# Nanobody mutations against an HPt domain-containing protein

The target is an HPt domain-containing protein from Alteromonadaceae.

Target sequence, possibly one domain of the protein: MNDFPVLDKETALSRLANNHSLYNKVLVMFTEQAGEMLTMLEALPQDQIADQHLALHSLKGSAGEVGATRLFYTLQQIDQTLKTAPEHVTADQIEDVIAEIRRILNITAPGNPAA

Starting nanobody, numbered sequentially along the chain: DVQLVESGGGLVNPGGSLRLSCAASGRNIGFQITGWFRQAPGKEREFVVAITGRGRTNDAVSLEGRFTISRDNAKNTVYLQINSLRPEDTAVYYCASSNNIIGFFTGRPEDWAYWGQGTLVTVSS

Backbone model:
Amino acid sequence: MNDFPVLDKETALSRLANNHSLYNKVLVMFTEQAGEMLTMLEALPQDQIADQHLALHSLKGSAGEVGATRLFYTLQQIDQTLKTAPEHVTADQIEDVIAEIRRILNITAPGNPAA
Amino acid sequence: DVQLVESGGGLVNPGGSLRLSCAASGRNIGFQITGWFRQAPGKEREFVVAITGRGRTNDAVSLEGRFTISRDNAKNTVYLQINSLRPEDTAVYYCASSNNIIGFFTGRPEDWAYWGQGTLVTVSS
Repeated sequence: MNDFPVLDKETALSRLANNHSLYNKVLVMFTEQAGEMLTMLEALPQDQIADQHLALHSLKGSAGEVGATRLFYTLQQIDQTLKTAPEHVTADQIEDVIAEIRRILNITAPGNPAA
Repeated sequence: DVQLVESGGGLVNPGGSLRLSCAASGRNIGFQITGWFRQAPGKEREFVVAITGRGRTNDAVSLEGRFTISRDNAKNTVYLQINSLRPEDTAVYYCASSNNIIGFFTGRPEDWAYWGQGTLVTVSS
């Protein structure tokens, strides 16, 4: 997990035949989706997170599309818990998702060229 | 995991209007990209319009704004309003849902995960 890049843009671009215009549109919408998820996770009690399984699963897919690899694998862990035993979702899993969303939003923020 | 059922199709006169509904069951689709496709006889399935959970829309340029998508999350339902109907709008209309942002921009059917069985719209000539 710690060896994954926050954003692997090159791999994501290659899957899109290096279509930068499409990649940038997808990235913008992903950051909006991720910001919305962050707001929700910070607002909801832990016992209501399972109701958001579809939204978390959707964000996992979008993270894969843009190359947000750390976030993708972090979401995969909570996604698997929600599939098999939703009552076993831990505060640490939720905090890990929040942290990785903040990390990807920071490096994709306007004025940060490191994307 | 999600079941989509379209309704509201039928026979209409040219110049008329029709509203199609796509009711989802099984799971809440409020965060998923939902859209409408259509398939006319002898043609491939064609992208019509899509909406994100936040209400951003993307519509096929060739349809020139005659097709409006909307969402009612309390009813877990997406609507397609079709105005100024023409005979070439005759088709089976499909509701679809995607976990895939790429599909929202490209409109390629292979990027969409869940499909309804369709509702027929016939515009008399």

Every structure here, and every gain, loss or tie in binding, is computed rather than measured.

## CDR3 and the surface around target Leu22 and Met29

Change: N28I, R54Q, N99L and F105M together. Predicted hold on the target: far looser. In the parent, here the starting nanobody, Phe105 lies against target Leu22, Lys25, Val26 and Met29, and Arg54 rests on target Glu36. Binder Asn28 grazes target Leu54, as Asn99 does target His57, Ser58 and Ser62. The mutant has no reliable bound structure, and no single mutation can be blamed.

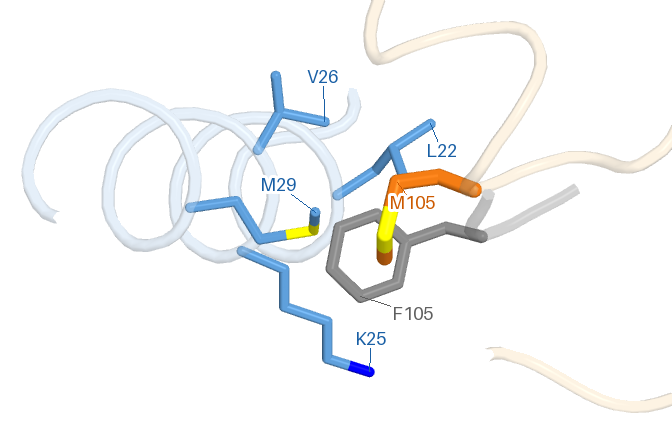
F105M with target Leu22, Lys25, Val26 and Met29, showing the old side chain in gray, the new in orange and target residues in blue. These views use one predicted model apiece and draw its polar contacts as dashes; the text goes by what most predictions agree on, which may be fewer bonds.

If F105Y is tested alone, it is expected to come out far behind the parent. Tyrosine adds only a hydroxyl to the CDR3 ring, yet the nanobody can no longer be placed with confidence. The largely nonpolar patch under that ring may offer neither room nor a partner for a polar tip.

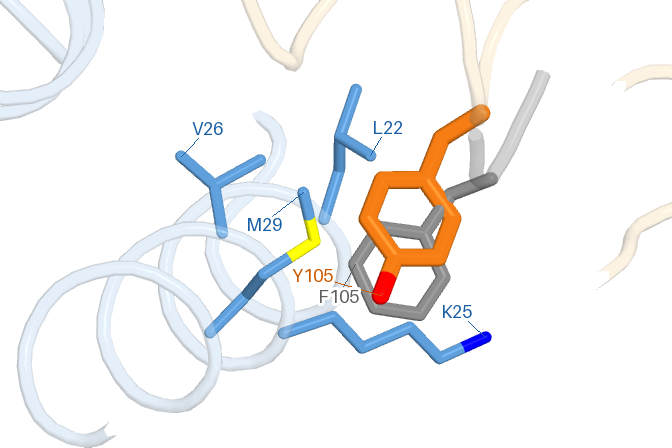
F105Y with target Leu22, Lys25, Val26 and Met29.

Applied to the parent, T106Y is predicted to disfavor binding. Threonine and tyrosine both rest on target Leu22. Elsewhere, binder Ile102 loses target Leu16, while binder Phe31, Arg54 and Tyr114 gain target Glu36, Glu32 and Leu54, respectively. The larger ring may shift the fit, but the contacts do not clearly explain the decline.

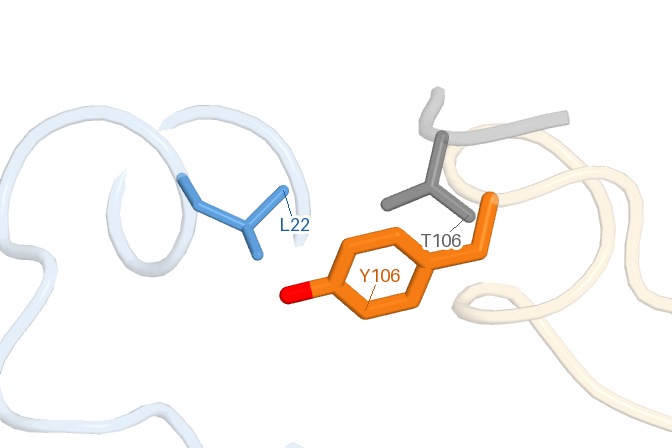
T106Y beside target Leu22.

Change: F105N. Predicted hold: far looser, with no dependable pose. A short, polar amide probably cannot replace a phenyl ring across target Leu22, Val26, Met29 and the hydrocarbon stem of Lys25.

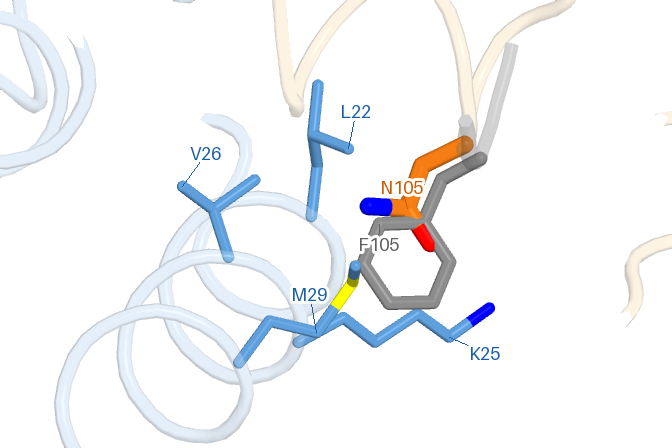
F105N with target Leu22, Lys25, Val26 and Met29.

## The loops near target Glu65 and Leu54

If N100L is tested, it is predicted to finish ahead of the parent. Binder Asn100 only brushes target Glu65, whereas leucine settles against both Gly61 and Glu65. Glycine leaves a helix surface exposed, which a nonpolar side chain can plausibly cover. Binder Val2 also gains target Leu54, Asn99 gains target Ser58, and Ile102 trades target Val26 for Leu22. This mutant becomes the parent.

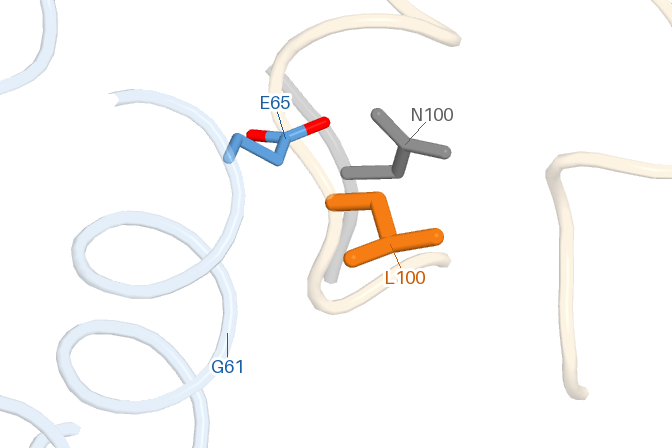
N100L with target Gly61 and Glu65.

Applied to the new parent, R27K, N28D, N99D and F105M strongly disfavor computed binding. Met105 keeps target Lys25 and Met29 but gives up Leu22 and Val26, which the ring covers. Asp99 leaves target Ser58 and skims Glu65, where like charges may repel. In CDR1, Lys27 loses arginine's faint touch on target Leu54, while position 28 stays marginal. Binder Val2, Phe31 and Thr52 also lose contacts, although others form. The cost cannot be divided among the mutations.

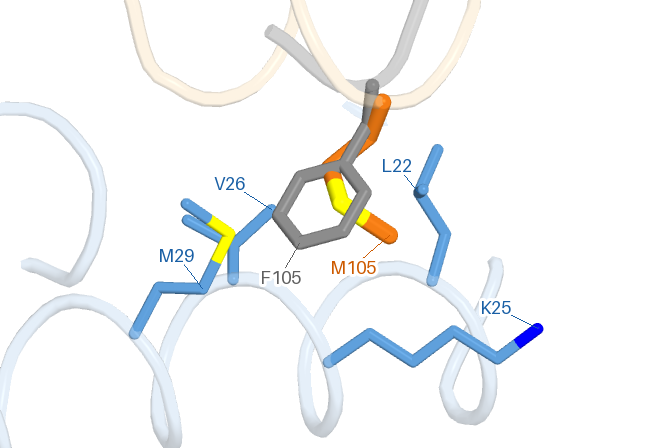
F105M with target Leu22, Lys25, Val26 and Met29.

Change: R27P. Modelled hold: about the same. Arginine and proline each only graze target Leu54, so this CDR1 position seems to have little to lose in the current pose. The parent keeps Arg27.

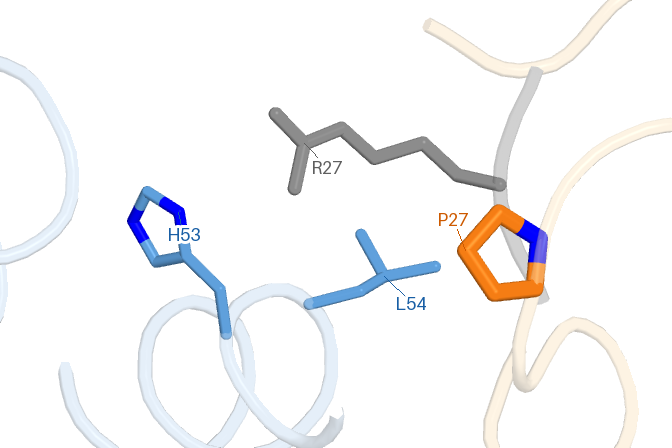
R27P near target His53 and Leu54.

If I102L is tested, the prediction puts it ahead of the parent. Leucine retains isoleucine's contacts with target Leu16, Leu22 and Glu65, including the backbone hydrogen bond to Glu65, and also reaches Val26. Moving the branch away from the backbone may help it fill this nonpolar patch. Binder Gln32 and Asn99 gain hydrogen bonds to target Ser58, and binder Tyr114 replaces Val2 against target Leu54. The mutation is carried forward.

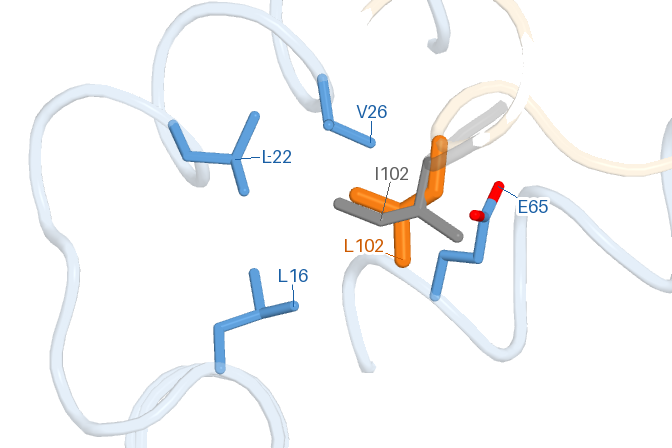
I102L with target Leu16, Leu22, Val26 and Glu65.

Applied to this parent, I101L is computed to disfavor binding heavily. Both side chains sit among target Val26, Met29, Phe30 and Ser62, and the backbone still bonds to target Glu65. The losses are nearby: binder Asn99 drops its hydrogen bond to target Ser58, and Leu102 no longer presses against target Glu65. The new shape may disturb the loop, though these changes hardly explain so large a drop.

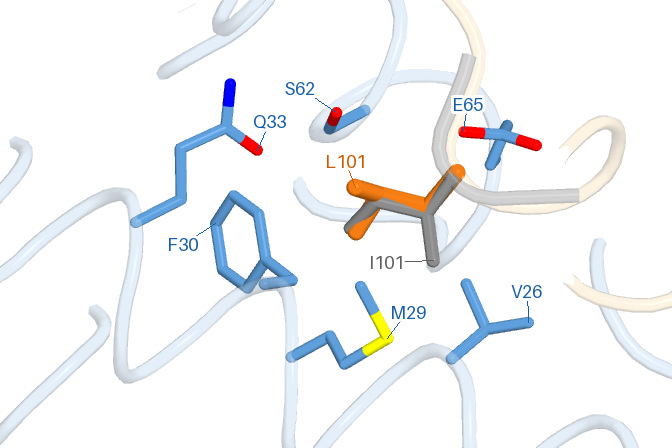
I101L with target Val26, Met29, Phe30, Gln33, Ser62 and Glu65.

Change: I101L, L102I, G103P and A113D together. Predicted hold: tighter. Leu101 now keeps isoleucine's contacts and adds target Gln33. The restored Ile102 lets go of target Leu22 but holds Leu16, Val26 and Glu65. Pro103 lightly meets target Glu65, where glycine makes no lasting contact, and position 113 has no steady partner either way. In CDR1, Arg27 moves from target Leu54 to a salt bridge with target Asp51.

Since I101L alone is so costly, its effect appears to depend on the accompanying mutations. Proline may restrain the loop in a shape that suits Leu101, but no mutant isolates that contribution. All four mutations pass into the new parent.

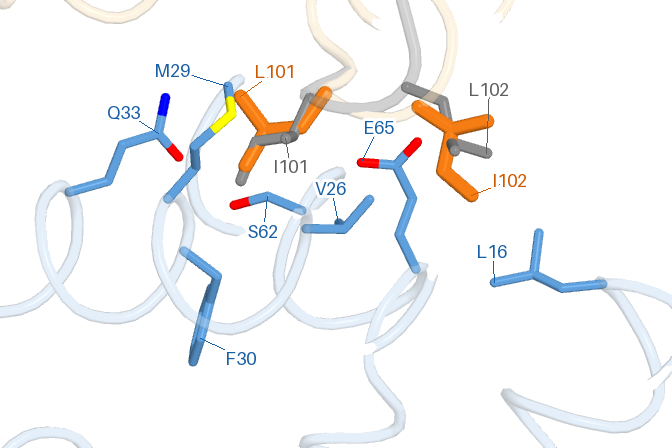
I101L and L102I with target Leu16, Val26, Met29, Phe30, Gln33, Ser62 and Glu65.

If P103R is tested, it is expected to fall behind the parent. Arginine loses proline's light touch on target Glu65 and forms no stable pairing despite its opposite charge. Binder Arg27 also loses its salt bridge to target Asp51, and Asn28 its packing against target Gln52. Proline's advantage over arginine may therefore lie in loop shape more than direct contact.

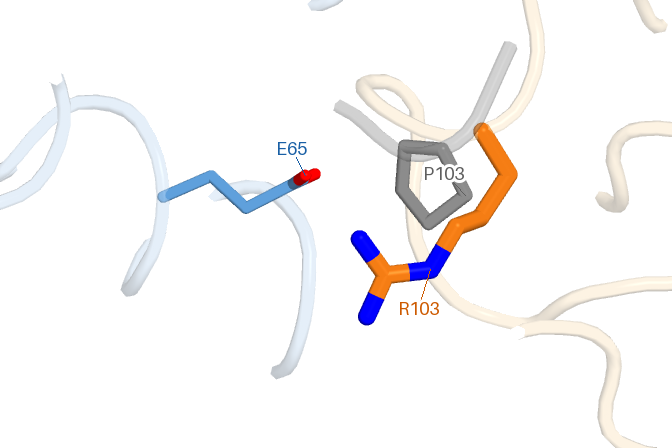
P103R near target Glu65.

## CDR1 and the CDR3 tip

Applied to the parent, R27H, R56I, L101M and F105W sharply disfavor predicted binding. His27 and Ile56 give up the arginines' salt bridges to target Asp51 and Glu32, respectively. Met101 keeps target Met29, Gln33 and the backbone bond to Glu65, but loses Val26, Phe30 and Ser62. Trp105, despite its size, also misses target Val26. Charge pairing and nonpolar fit deteriorate together, so their effects cannot be separated.

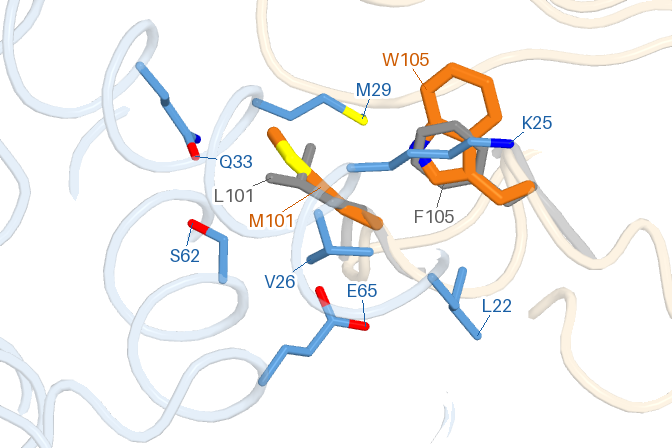
L101M and F105W with target Leu22, Lys25, Val26, Met29, Gln33, Ser62 and Glu65.

Change: F31V. Computed hold: looser. Binder Phe31 spans target Gln33, Glu36, Met37 and Ala55 and makes a backbone hydrogen bond to Gln33. Valine keeps no consistent contact, probably because it is too short to bridge this surface. The salt bridge from binder Arg27 to target Asp51 disappears too.

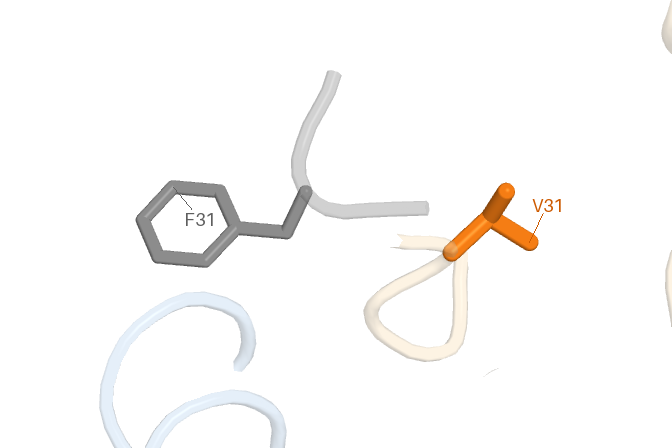
F31V, with the parent laid onto the mutant's pose and no target residue near enough to draw.

If L101N is tested, it is predicted to trail the parent by a wide margin. Leucine lodges among target Val26, Met29, Phe30, Gln33 and Ser62, whereas the mutant yields no trustworthy complex. Asparagine is roughly similar in shape, which suggests that burying its polar amide is the problem.

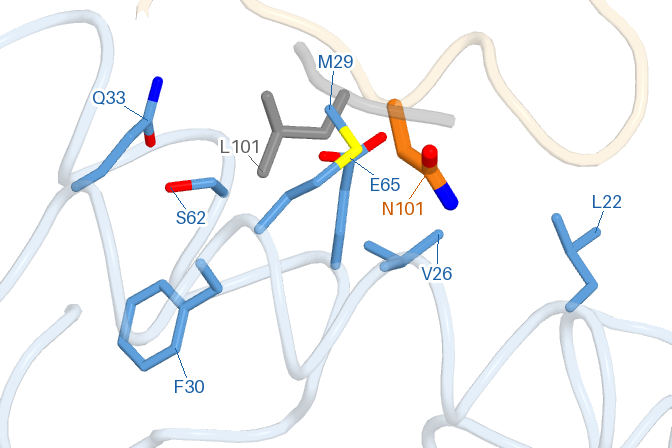
L101N laid onto the parent's pose, with target Leu22, Val26, Met29, Phe30, Gln33, Ser62 and Glu65.

Applied to the parent, N28D disfavors modelled binding. Binder Asn28 lies against target Gln52 and hydrogen-bonds to it, while aspartate merely skirts target Leu54. Binder Arg27 loses target Asp51, and Val2 loses target Leu54. Aspartate lacks the amide's hydrogen-bond donor, and its charge may be unwelcome near target Asp51.

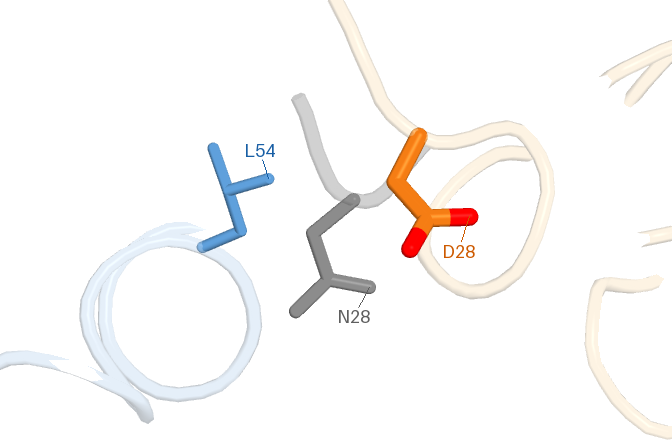
N28D near target Leu54, with the parent laid onto the mutant's pose.

Change: L100V. Expected hold: neither tighter nor looser. Valine covers target Gly61 and Glu65 as leucine does, and binder Phe31 and Asn99 pick up contacts with target Ser58. A smaller aliphatic side chain appears sufficient here. The parent retains Leu100.

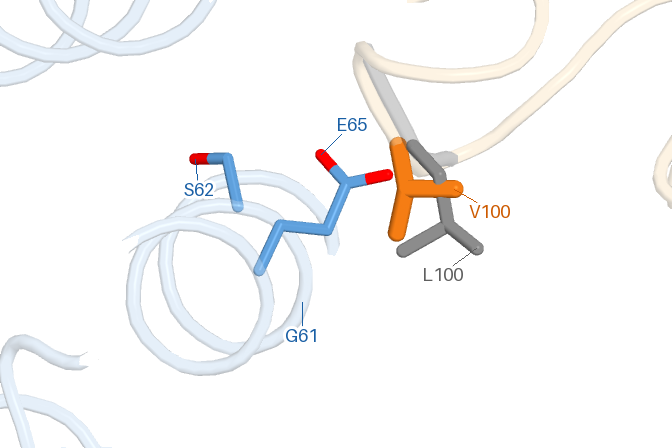
L100V with target Gly61, Ser62 and Glu65.

If Q32M, L100R, L101F and F105Q are tested together, they are expected to land far behind the parent. In the parent, Gln32 meets target Leu54, Leu100 covers target Gly61 and Glu65, and Leu101 and Phe105 share target Val26 and Met29. No convincing pose emerges for the mutant. Crowding at 101 and added polarity at 100 and 105 are plausible causes, but none is isolated.

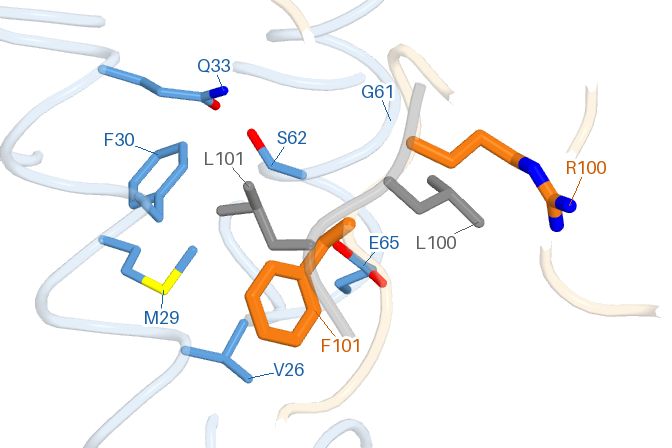
L101F and L100R laid onto the parent's pose, with target Val26, Met29, Phe30, Gln33, Gly61, Ser62 and Glu65.

## CDR2 beside target Met29 and Glu32

Applied to the parent, T52W is predicted to be about neutral for binding. Tryptophan keeps threonine's contact with target Met29 and extends to Glu32 and Gln33. Meanwhile, binder Asn28, Ile29 and Arg54 lose packing against target Gln52, Leu54 and Glu32, respectively. The gains and losses may cancel, and Thr52 stays.

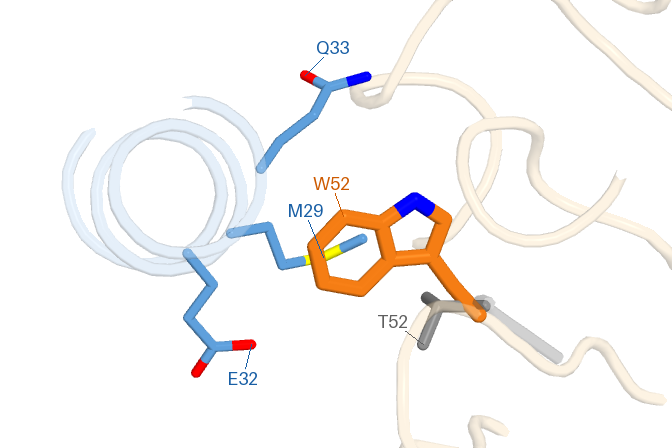
T52W with target Met29, Glu32 and Gln33.

## The whole interface

The best design overall differs from the start by N100L, I101L, G103P and A113D. It is predicted to bind far better than the starting nanobody, with a confidently modelled interface.

Final sequence: DVQLVESGGGLVNPGGSLRLSCAASGRNIGFQITGWFRQAPGKEREFVVAITGRGRTNDAVSLEGRFTISRDNAKNTVYLQINSLRPEDTAVYYCASSNLLIPFFTGRPEDWDYWGQGTLVTVSS

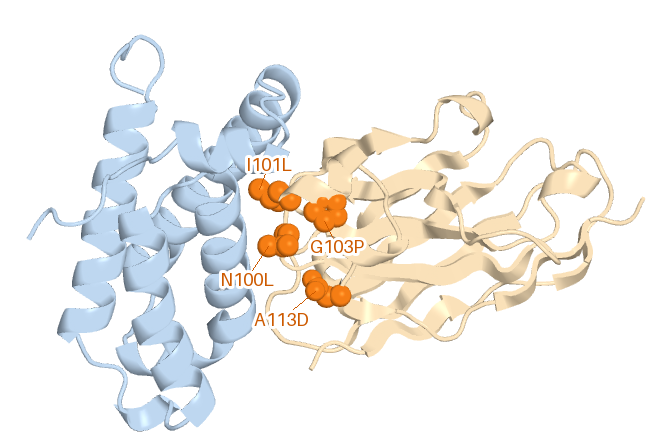
The final complex, with the target pale blue, the binder pale orange and side chains that differ from the start as orange spheres.

The predictions favor a nonpolar CDR3 fitted closely to the target's helices. At binder position 105 they favor phenylalanine, over target Leu22, Lys25, Val26 and Met29. At 100, either leucine or valine serves to cover target Gly61 and Glu65. Positions 101 and 102 call for branched aliphatic side chains against target Leu16, Val26, Met29 and Phe30, with backbone hydrogen bonds to Glu65. These are best chosen with their neighbors, since Leu101 is favored only in the combination that includes Ile102, Pro103 and Asp113.

Around this core, the predictions favor a large ring at binder position 31 and asparagine at 28, facing target Gln52. The final model also pairs binder Arg27 with target Asp51, Arg54 with target Glu32 and Glu36, and Arg56 with target Glu32, although no mutant isolates the value of these salt bridges. Binder position 52 accepts extra bulk without predicted benefit.

The changes to avoid in the binder, on these predictions, are polar groups at 101 or 105 (even tyrosine's hydroxyl at 105), valine at 31, aspartate at 28, arginine in place of Pro103, and tyrosine at 106.